Mutating a minibinder against a DinB family protein

An arginine stands out on one loop of the target, a DinB family protein, where it meets both acidic and nonpolar side chains of a 74-residue minibinder. The surrounding site combines charged loops with hydrophobic and aromatic patches. Every structure and binding outcome here comes from computation, not from experiment.

Target sequence: MSVSSATLAQMVRNSAGALGKAASGLGEHFAWRPLDKGRSAHDQVLEVAGLYLVTKQLIETGELPPLDRSAHLTAMAEFDTPEKALKQLTDAADLLGIAVEVAPTERLQKVVALPFGPGMEKTIAEVVLMAYWNTVYHEGQVNYIQTLNA

Starting binder: MFNFIDIAFDFILRGALFQGMSFEEAKEAFVAFFEKYDKEGDVNVEGIEELTEEELRDILRFDDVEKLEEIVYK

Computed backbone of the complex, before any changes:
């Protein structure tokens, strides 16, 4: 049984919700960095939101957007409180979800060559699944940050 | 907005190793990524290529994206 675009959109929104809930539970540790070098929940929430917006643009244009070295630092400065960062995550997840729901099937089936090494030709639908996977990965990291500060 | 260090970290270094690539293969994919997408010539390819497996494992172990960024853009 194939995965529908409605299911993909729901997976994005649901996983973003789970990450947001985990991050909102950190309280004063939202910006805490493991060993002063690892990524904080603040970093990870905004990185996931950024990935959603890139994936949305891929769906809409059929091409990956150009590299923007400063994008994360800009997002960290713009969304500099837990409330702002978590809202950006939710908003970006909804924008990606809408893009997935409205995309023609042929667009979601388009193959793109991802710049992640050989053998990384994926459909745009598979890229949405990779964004989902990345969200779950970061939820795990955020949960462990909570464990370390319990 | 798109932060390529974080994406390269998550999808090339961690993801490729999870999929069974060697550290050398993952490092080659990482270099190729930056060479393709950073046309301004400020990627420190030599610094990336000089990373030892032990250094890269430490960066991955400690989620040290900041250290990796310093190496990439030094």
């Amino acid at each position: 049984m194939s995965v529908s675009s409605a299911t993909l959109a729901q997976m994005v929104r649901n996983s973003a919700g789970a990450l947001g809930k985990a991050a909102s539970g950190l309280g004063e540790h939202f910006a805490w960095r493991p060993l002063d070098k690892g990524r904080s929940a603040h970093d990870q929430v905004l990185e996931v939101a950024g990935l959603y917006l890139v994936t949305k643009q891929l769906i809409e244009t059929g091409e990956l957007p150009p590299l923007d070295r400063s994008a994360h630092l800009t997002a960290m400065a713009e969304f500099d409180t837990p409330e702002k960062a978590l809202k950006q995550l939710t908003d970006a997840a909804d924008l990606l979800g809408i893009a997935v729901e409205v995309a023609p099937t042929e667009r979601l089936q388009k193959v793109v060559a991802l710049p992640f090494g050989p053998g990384m030709e994926k459909t745009i639908a598979e890229v949405v699944l990779m964004a989902y996977w990345n969200t779950v990965y970061h939820e795990g990291q955020v949960n462990y940050i909570q464990t370390l500060n319990a | 907005m798109f932060n390529f260090i974080d994406i390269a970290f998550d999808f090339i270094l961690r993801g490729a190793l999870f999929q069974g690539m060697s550290f050398e293969e993952a490092k080659e994919a990482f270099v190729a990524f930056f060479e393709k997408y950073d046309k301004e010539g400020d990627v420190n390819v030599e610094g990336i290529e000089e990373l030892t497996e032990e250094e890269l494992r430490d960066i991955l172990r400690f989620d040290d994206v900041e250290k990796l960024e310093e190496i990439v853009y030094k």

Mutations are always in the binder. Each mutant is made from, and compared with, the parent sequence, meaning the best design so far.

Mutant 1. Problem: Binder Asp42 and Glu66 form salt bridges with target Arg69 and Arg33, respectively. Is Asp42→Glu with Glu66→Ser predicted to be neutral for binding? Solution: No, it is beneficial. Glu42 only grazes Arg69, but binder Asp38 takes over that salt bridge, and Ser66 hydrogen-bonds to Arg33. Both arginines keep polar partners, though the source of the gain is unclear. Both mutations enter the parent sequence.

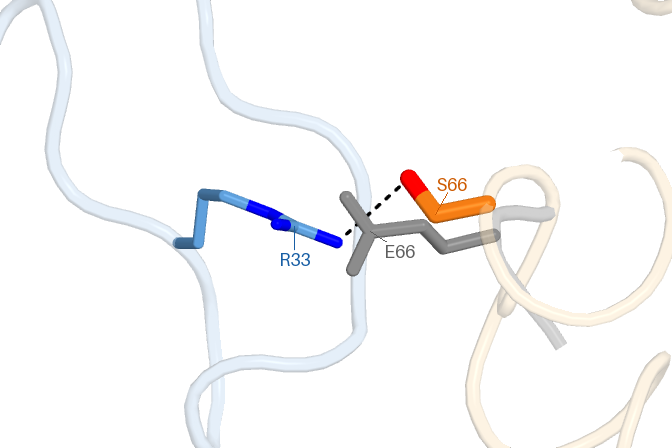
Glu66→Ser beside target Arg33, with the old side chain gray, the new one orange and target residues blue. The close-ups each come from a single predicted structure, whose polar contacts are dashed; only those that persist from model to model count as bonds in the text.

Mutant 2. Problem: Binder Met1 brushes target residues including Val54 and Ala71, while Val65 rests on target Arg39. True or false: Met1→Ala with Val65→Ile is predicted to bind less tightly than the parent. Solution: True. Ala1 has no lasting contact, Ile65 still rests on Arg39, and binder Phe62 leaves target Lys37. Small packing losses may add up. The parent stays.

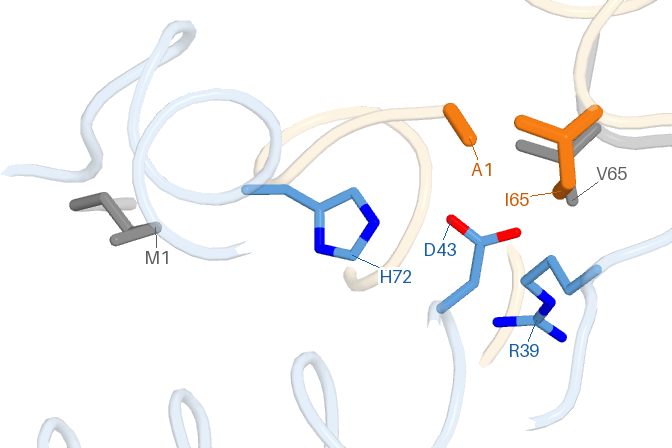
Met1→Ala and Val65→Ile with target Arg39, Asp43 and His72, the old binder overlaid on the new pose.

Mutant 3. Problem: Binder Asp10 salt-bridges target Arg39 and hydrogen-bonds to target Asn134 and His138, while Tyr73 lies against target Arg69. Do Asp10→Ser and Tyr73→Phe leave predicted binding intact? Solution: No, they impair it. Phe73 packs against target Leu67 and Arg69, but Ser10 merely grazes target Trp133. Binder Asp6 now pairs with Arg39, yet short, uncharged serine probably leaves too much of the polar network unsatisfied. Neither mutation is kept.

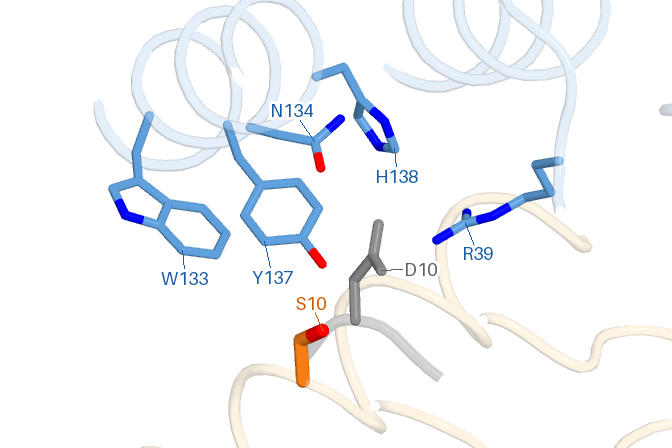
Asp10→Ser with target Arg39, Trp133, Asn134, Tyr137 and His138.

Mutant 4. Problem: Binder Asp6 sits against like-charged target Glu47, and Val65 against target Arg39. True or false: Asp6→Lys with Val65→Glu strengthens predicted binding. Solution: False; it gets much weaker. The mutant has no reliable pose, so contacts cannot explain why. Both mutations appear to offer complementary charges, but that alone is not enough, and the parent stays.

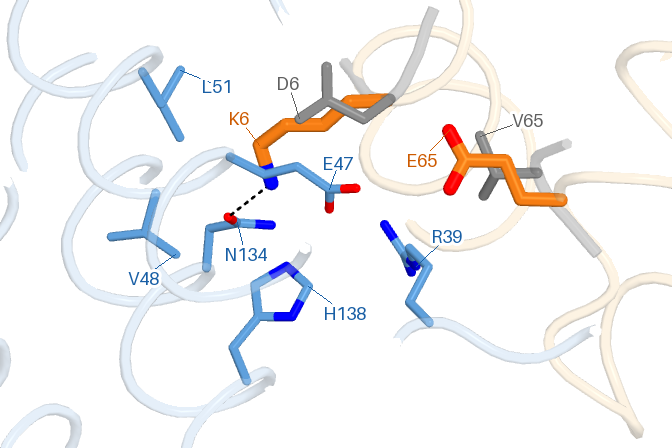
Asp6→Lys and Val65→Glu with target residues including Arg39 and Glu47.

Mutant 5. Problem: In the binder's opening loop, Phe2 touches target Val54 and Leu67, and Asn3 touches target His72. Should you worry that Phe2→Tyr with Asn3→Phe might wreck binding? Solution: Yes, binding is predicted to worsen sharply. No trustworthy placement emerges. Extra aromatic bulk may crowd this loop, but that is conjecture, and both mutations are dropped.

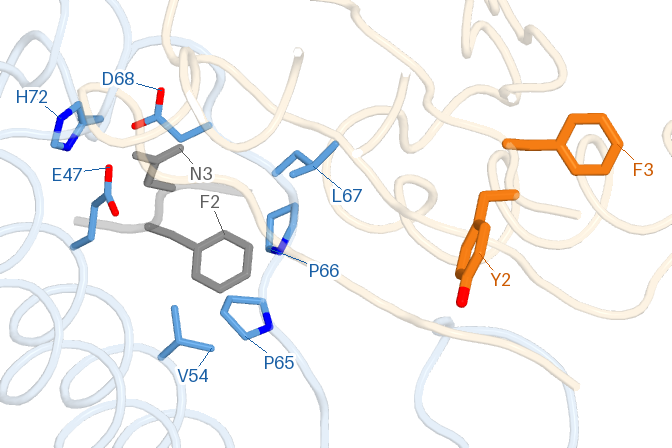
Phe2→Tyr and Asn3→Phe overlaid on the earlier pose, near target Val54, Leu67 and His72.

Mutant 6. Problem: Binder Asn3 lies against target His72, and Phe62 covers target Leu35 and Lys37. Is Asn3→Arg with Phe62→Leu a neutral change in the model? Solution: No, it is strongly detrimental. Again the pose is too uncertain to interpret. A second large replacement for Asn3 casts suspicion on that position, although losing the Phe62 ring could also matter. The parent stays.

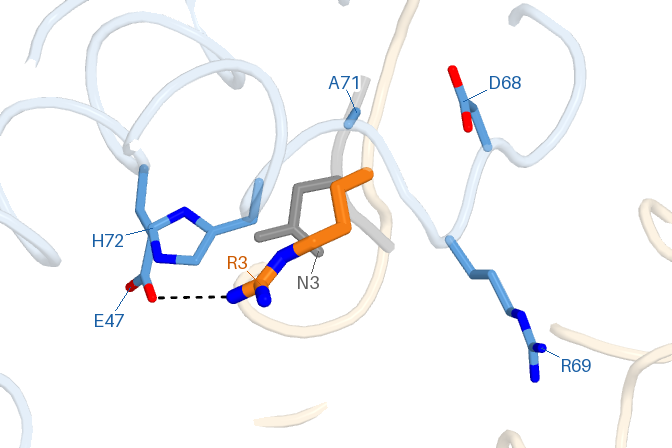
Asn3→Arg with target Glu47, Asp68, Arg69, Ala71 and His72.

Mutant 7. Problem: Binder Phe4 packs against target Leu67, while Gln19 skims target Pro118 and Met120. True or false: Phe4→Met with Gln19→Phe is expected to bind less tightly. Solution: False; binding is roughly equal. Met4 lies along target Asp68 and Arg69, and Phe19 reaches target Met120, Lys122 and Met130. Binder Asp10 loses its hydrogen bond to target Asn134, so gains and losses may cancel. Neither mutation is carried forward.

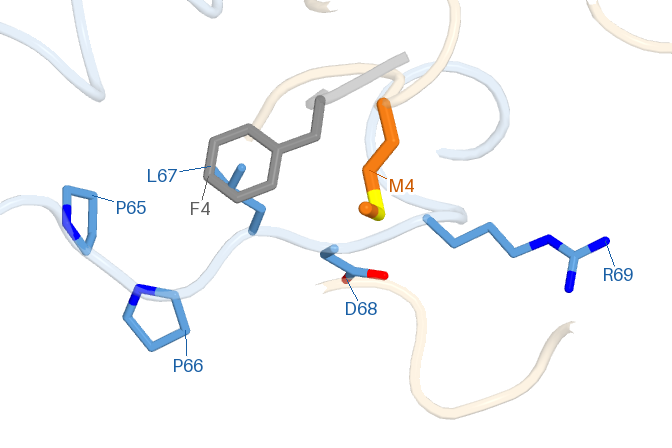
Phe4→Met beside the target loop from Pro65 to Arg69.

Mutant 8. Problem: Binder Asp6 is still close to target Glu47, and Val65 to target Arg39. Do Asp6→Tyr and Val65→Gln leave computed binding intact? Solution: No, they weaken it. Tyr6 packs against target Glu47, Leu51 and Asn134 and hydrogen-bonds to the last, while Gln65 stays on Arg39. However, binder Phe33 leaves target Phe116. Easing a charge repulsion may not repay disturbed packing elsewhere. The parent stays.

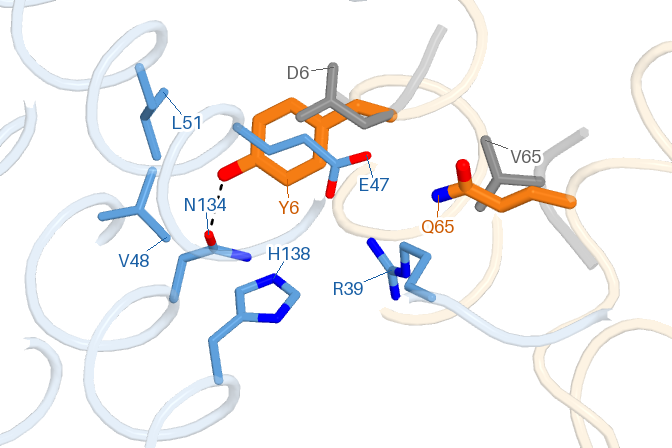
Asp6→Tyr and Val65→Gln with target Arg39, Glu47, Leu51 and Asn134.

Mutant 9. Problem: Binder Phe2 touches target Val54 and Leu67, and Tyr37, in the second helix, touches target Leu67 and Pro115. True or false: Phe2→Asn with Tyr37→Met strengthens predicted binding. Solution: True, and by a large margin. Asn2 meets target Pro65 and forms a backbone-to-backbone hydrogen bond with target Asp68. Met37 packs against target Leu64 and Leu67, and binder Phe4 gains Val54 and Pro65. Shedding two rings plausibly lets the binder fit this target loop more closely. Both mutations join the parent sequence.

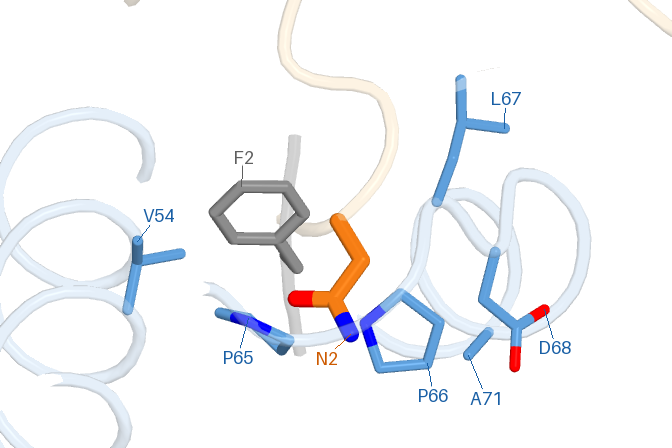
Phe2→Asn with target Val54, Pro65, Leu67 and Asp68.

Mutant 10. Problem: Binder Met1 now touches target Leu46, and Asn2 lies along target Pro65 and Asp68. Is there reason to fear Met1→Ser with Asn2→Lys? Solution: Yes, binding is predicted to be much worse. The pose shifts, Ser1 has no stable partner, and Lys2 ends up near like-charged target Arg33. Losing the backbone bond to Asp68, along with binder Phe4's packing on target Val54 and Pro65, probably contributes. The parent stays.

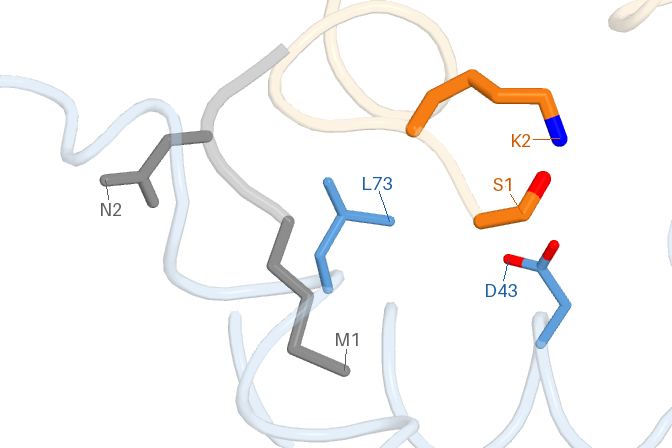
Met1→Ser and Asn2→Lys with target Asp43 and Leu73, the old binder overlaid on the new pose.

Mutant 11. Problem: Binder Glu40, in a loop, has no consistent contact, while Tyr73 packs against target Leu67 and Arg69. Is Glu40→Lys with Tyr73→Phe predicted to be neutral? Solution: No, it is beneficial. Lys40 forms a salt bridge with target Asp68, Phe73 keeps both contacts, and binder Met37 gains a backbone hydrogen bond with Leu67. The charge reversal is a plausible cause, though it is not tested alone. Phenylalanine's acceptability here also points to Ser10 as the trouble in mutant 3. Both mutations are kept.

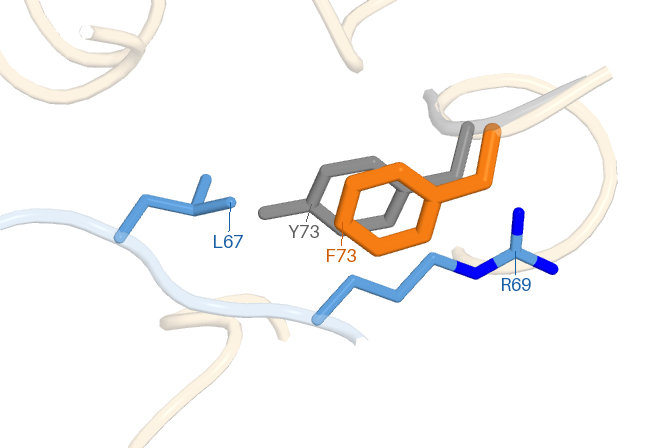
Tyr73→Phe with target Leu67 and Arg69.

Mutant 12. Problem: Binder Asp38 grazes target Leu67, and Phe62 covers target Leu35 and Lys37. True or false: Asp38→Met with Phe62→Trp binds less tightly in the model. Solution: True, far less tightly. Trp62 keeps the same partners and Met38 finds none. Binder Asn2 and Asn3 lose their hydrogen bonds to target Asp68 and His72, suggesting an indirect disturbance that the local contacts do not explain. The parent stays.

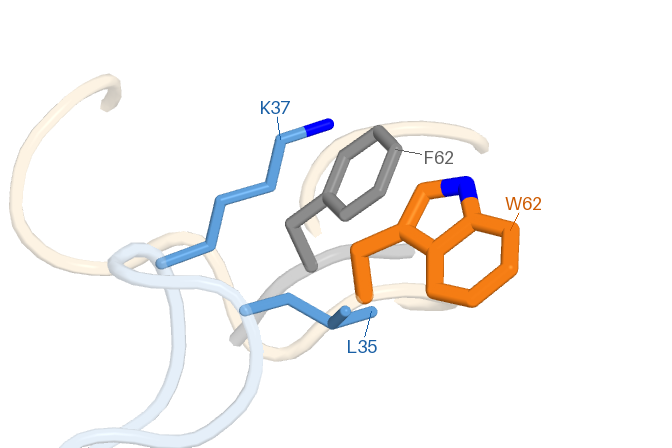
Phe62→Trp with target Leu35 and Lys37.

Mutant 13. Problem: Binder Asn3 hydrogen-bonds to target His72, while Gln19 has no regular partner. Do Asn3→Phe and Gln19→Gly leave predicted binding intact? Solution: No, they impair it badly. Phe3 packs against target Gly50, Ala71 and His72, but the hydrogen bond goes, as does binder Asn2's backbone bond to target Asp68. Bulk at position 3 again looks unwelcome, although glycine could also loosen the first helix. Both mutations are dropped.

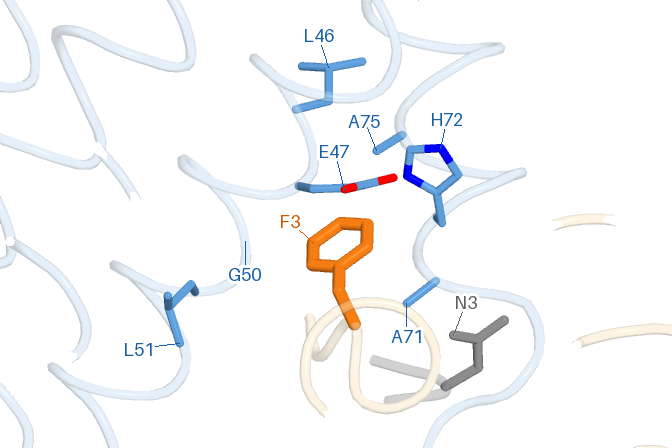
Asn3→Phe with target Gly50, Ala71 and His72, the old binder overlaid on the new pose.

Mutant 14. Problem: Binder Phe33 rests on target Pro115 and Phe116, and Phe73 on target Leu67 and Arg69. True or false: Phe33→Tyr with Phe73→Gln strengthens computed binding. Solution: False; it gets much weaker. Tyr33 keeps both partners, but Gln73 scarcely reaches Arg69, and binder Lys40 loses its salt bridge to target Asp68. The ring at position 73 may help steady that target loop. The parent stays.

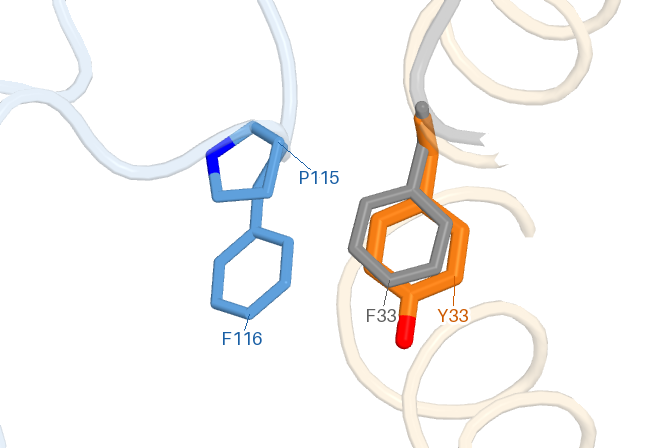
Phe33→Tyr with target Pro115 and Phe116.

Mutant 15. Problem: Binder Phe33 contacts target Pro115 and Phe116, and Val65 contacts target Arg39. Should Phe33→Ile with Val65→Ser worry you? Solution: Yes, binding is predicted to fall steeply. Ile33 touches Pro115 and target Gly117 but misses Phe116, while Ser65 stays on Arg39. Binder Asn2 and Asn3 also lose hydrogen bonds. Reduced nonpolar coverage is a possible cause, and neither mutation is kept.

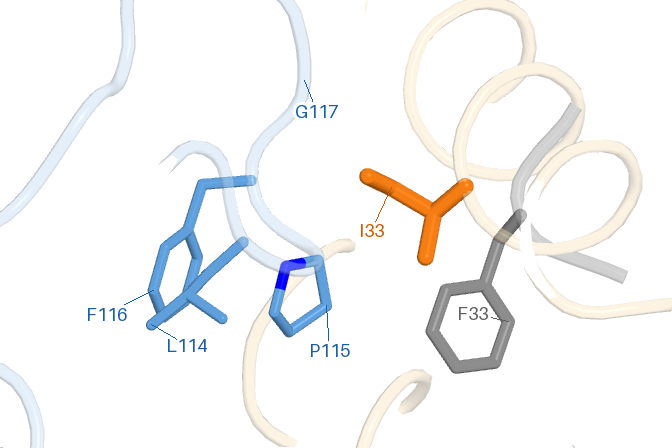
Phe33→Ile with target Leu114, Pro115, Phe116 and Gly117.

Mutant 16. Problem: Binder Asp10 bonds with target Arg39, Asn134 and His138, while Phe11 nestles among target Leu51, Phe116, Met130, Trp133 and Asn134. Is Asp10→Phe with Phe11→Tyr neutral for predicted binding? Solution: No, it is strongly detrimental. Phe10 lies against Trp133 and target Tyr137 without the polar bonds, and Tyr11 retains only Met130. The largely hydrophobic pocket may resist a hydroxyl, but either loss could be responsible. The parent stays.

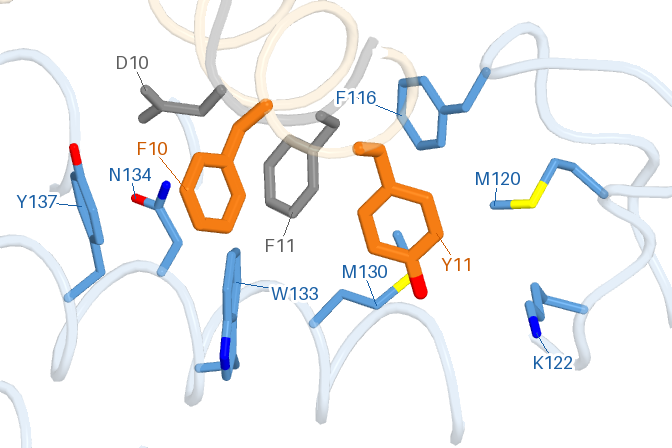
Asp10→Phe and Phe11→Tyr with target Phe116, Met130, Trp133, Asn134 and Tyr137.

Mutant 17. Problem: Binder Phe9 packs against target Arg39, while Glu42 hydrogen-bonds to the backbone of target Arg69, near like-charged target Asp68. True or false: Phe9→Trp with Glu42→Ile is expected to bind less tightly. Solution: True, much less tightly. Both new residues only brush their arginines, and the salt bridge from binder Lys40 to Asp68 disappears. Isoleucine's side chain cannot accept a hydrogen bond, and tryptophan may fit poorly. The parent stays.

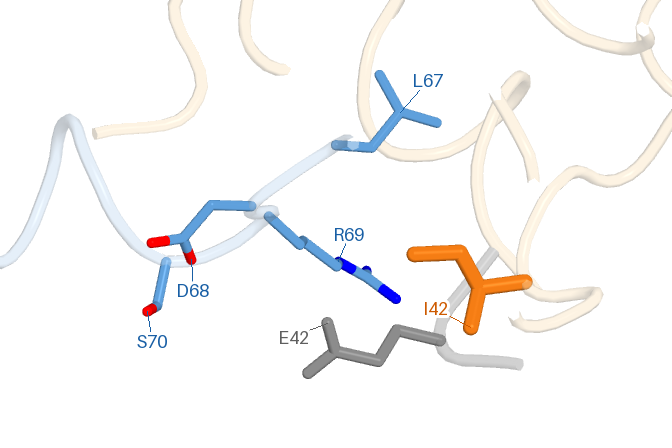
Glu42→Ile with target Leu67, Asp68, Arg69 and Ser70.

The best design overall is mutant 11, carrying Phe2→Asn, Tyr37→Met, Glu40→Lys, Asp42→Glu, Glu66→Ser and Tyr73→Phe. It is predicted to bind far better than the starting binder, with a confidently modelled interface.

Final binder: MNNFIDIAFDFILRGALFQGMSFEEAKEAFVAFFEKMDKKGEVNVEGIEELTEEELRDILRFDDVSKLEEIVFK

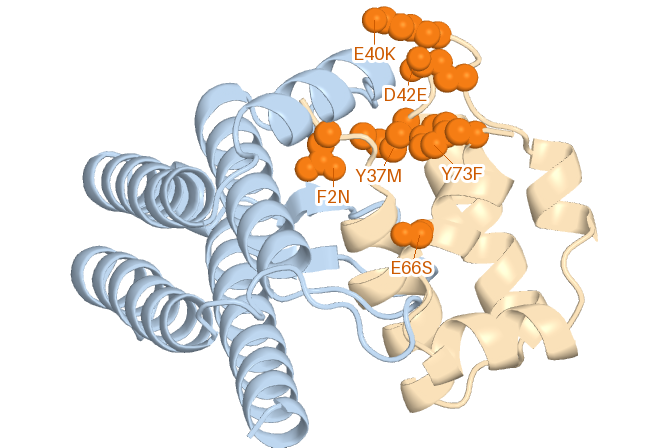
The whole final complex, with the target pale blue, the binder pale orange and side chains that differ from the start as orange spheres.

Because the mutations come in pairs, preferences at single positions remain inferences. In the binder's first helix, the predictions favor an aspartate at position 10 for target Arg39, Asn134 and His138, beside a phenylalanine at 11 for the pocket around target Met130 and Trp133. Binder Phe9, Asp63 and Val65 further surround Arg39, Phe62 covers target Leu35 and Lys37, and Ile7, Ile12 and Phe33 meet target Phe116.

Along the target loop from Leu64 to Arg69, the predictions favor compact asparagines at binder positions 2 and 3, the latter reaching target His72. They also favor flexible methionine at 37, lysine at 40 opposite target Asp68, a hydrogen-bond acceptor at 42 and an aromatic ring at 73. They discourage bulk at position 3, removing the acid at 10, replacing Phe33 or Phe62, and trading established hydrogen bonds for extra packing. Even the apparent charge clash between binder Asp6 and target Glu47 is better left alone than changed in the ways tried here.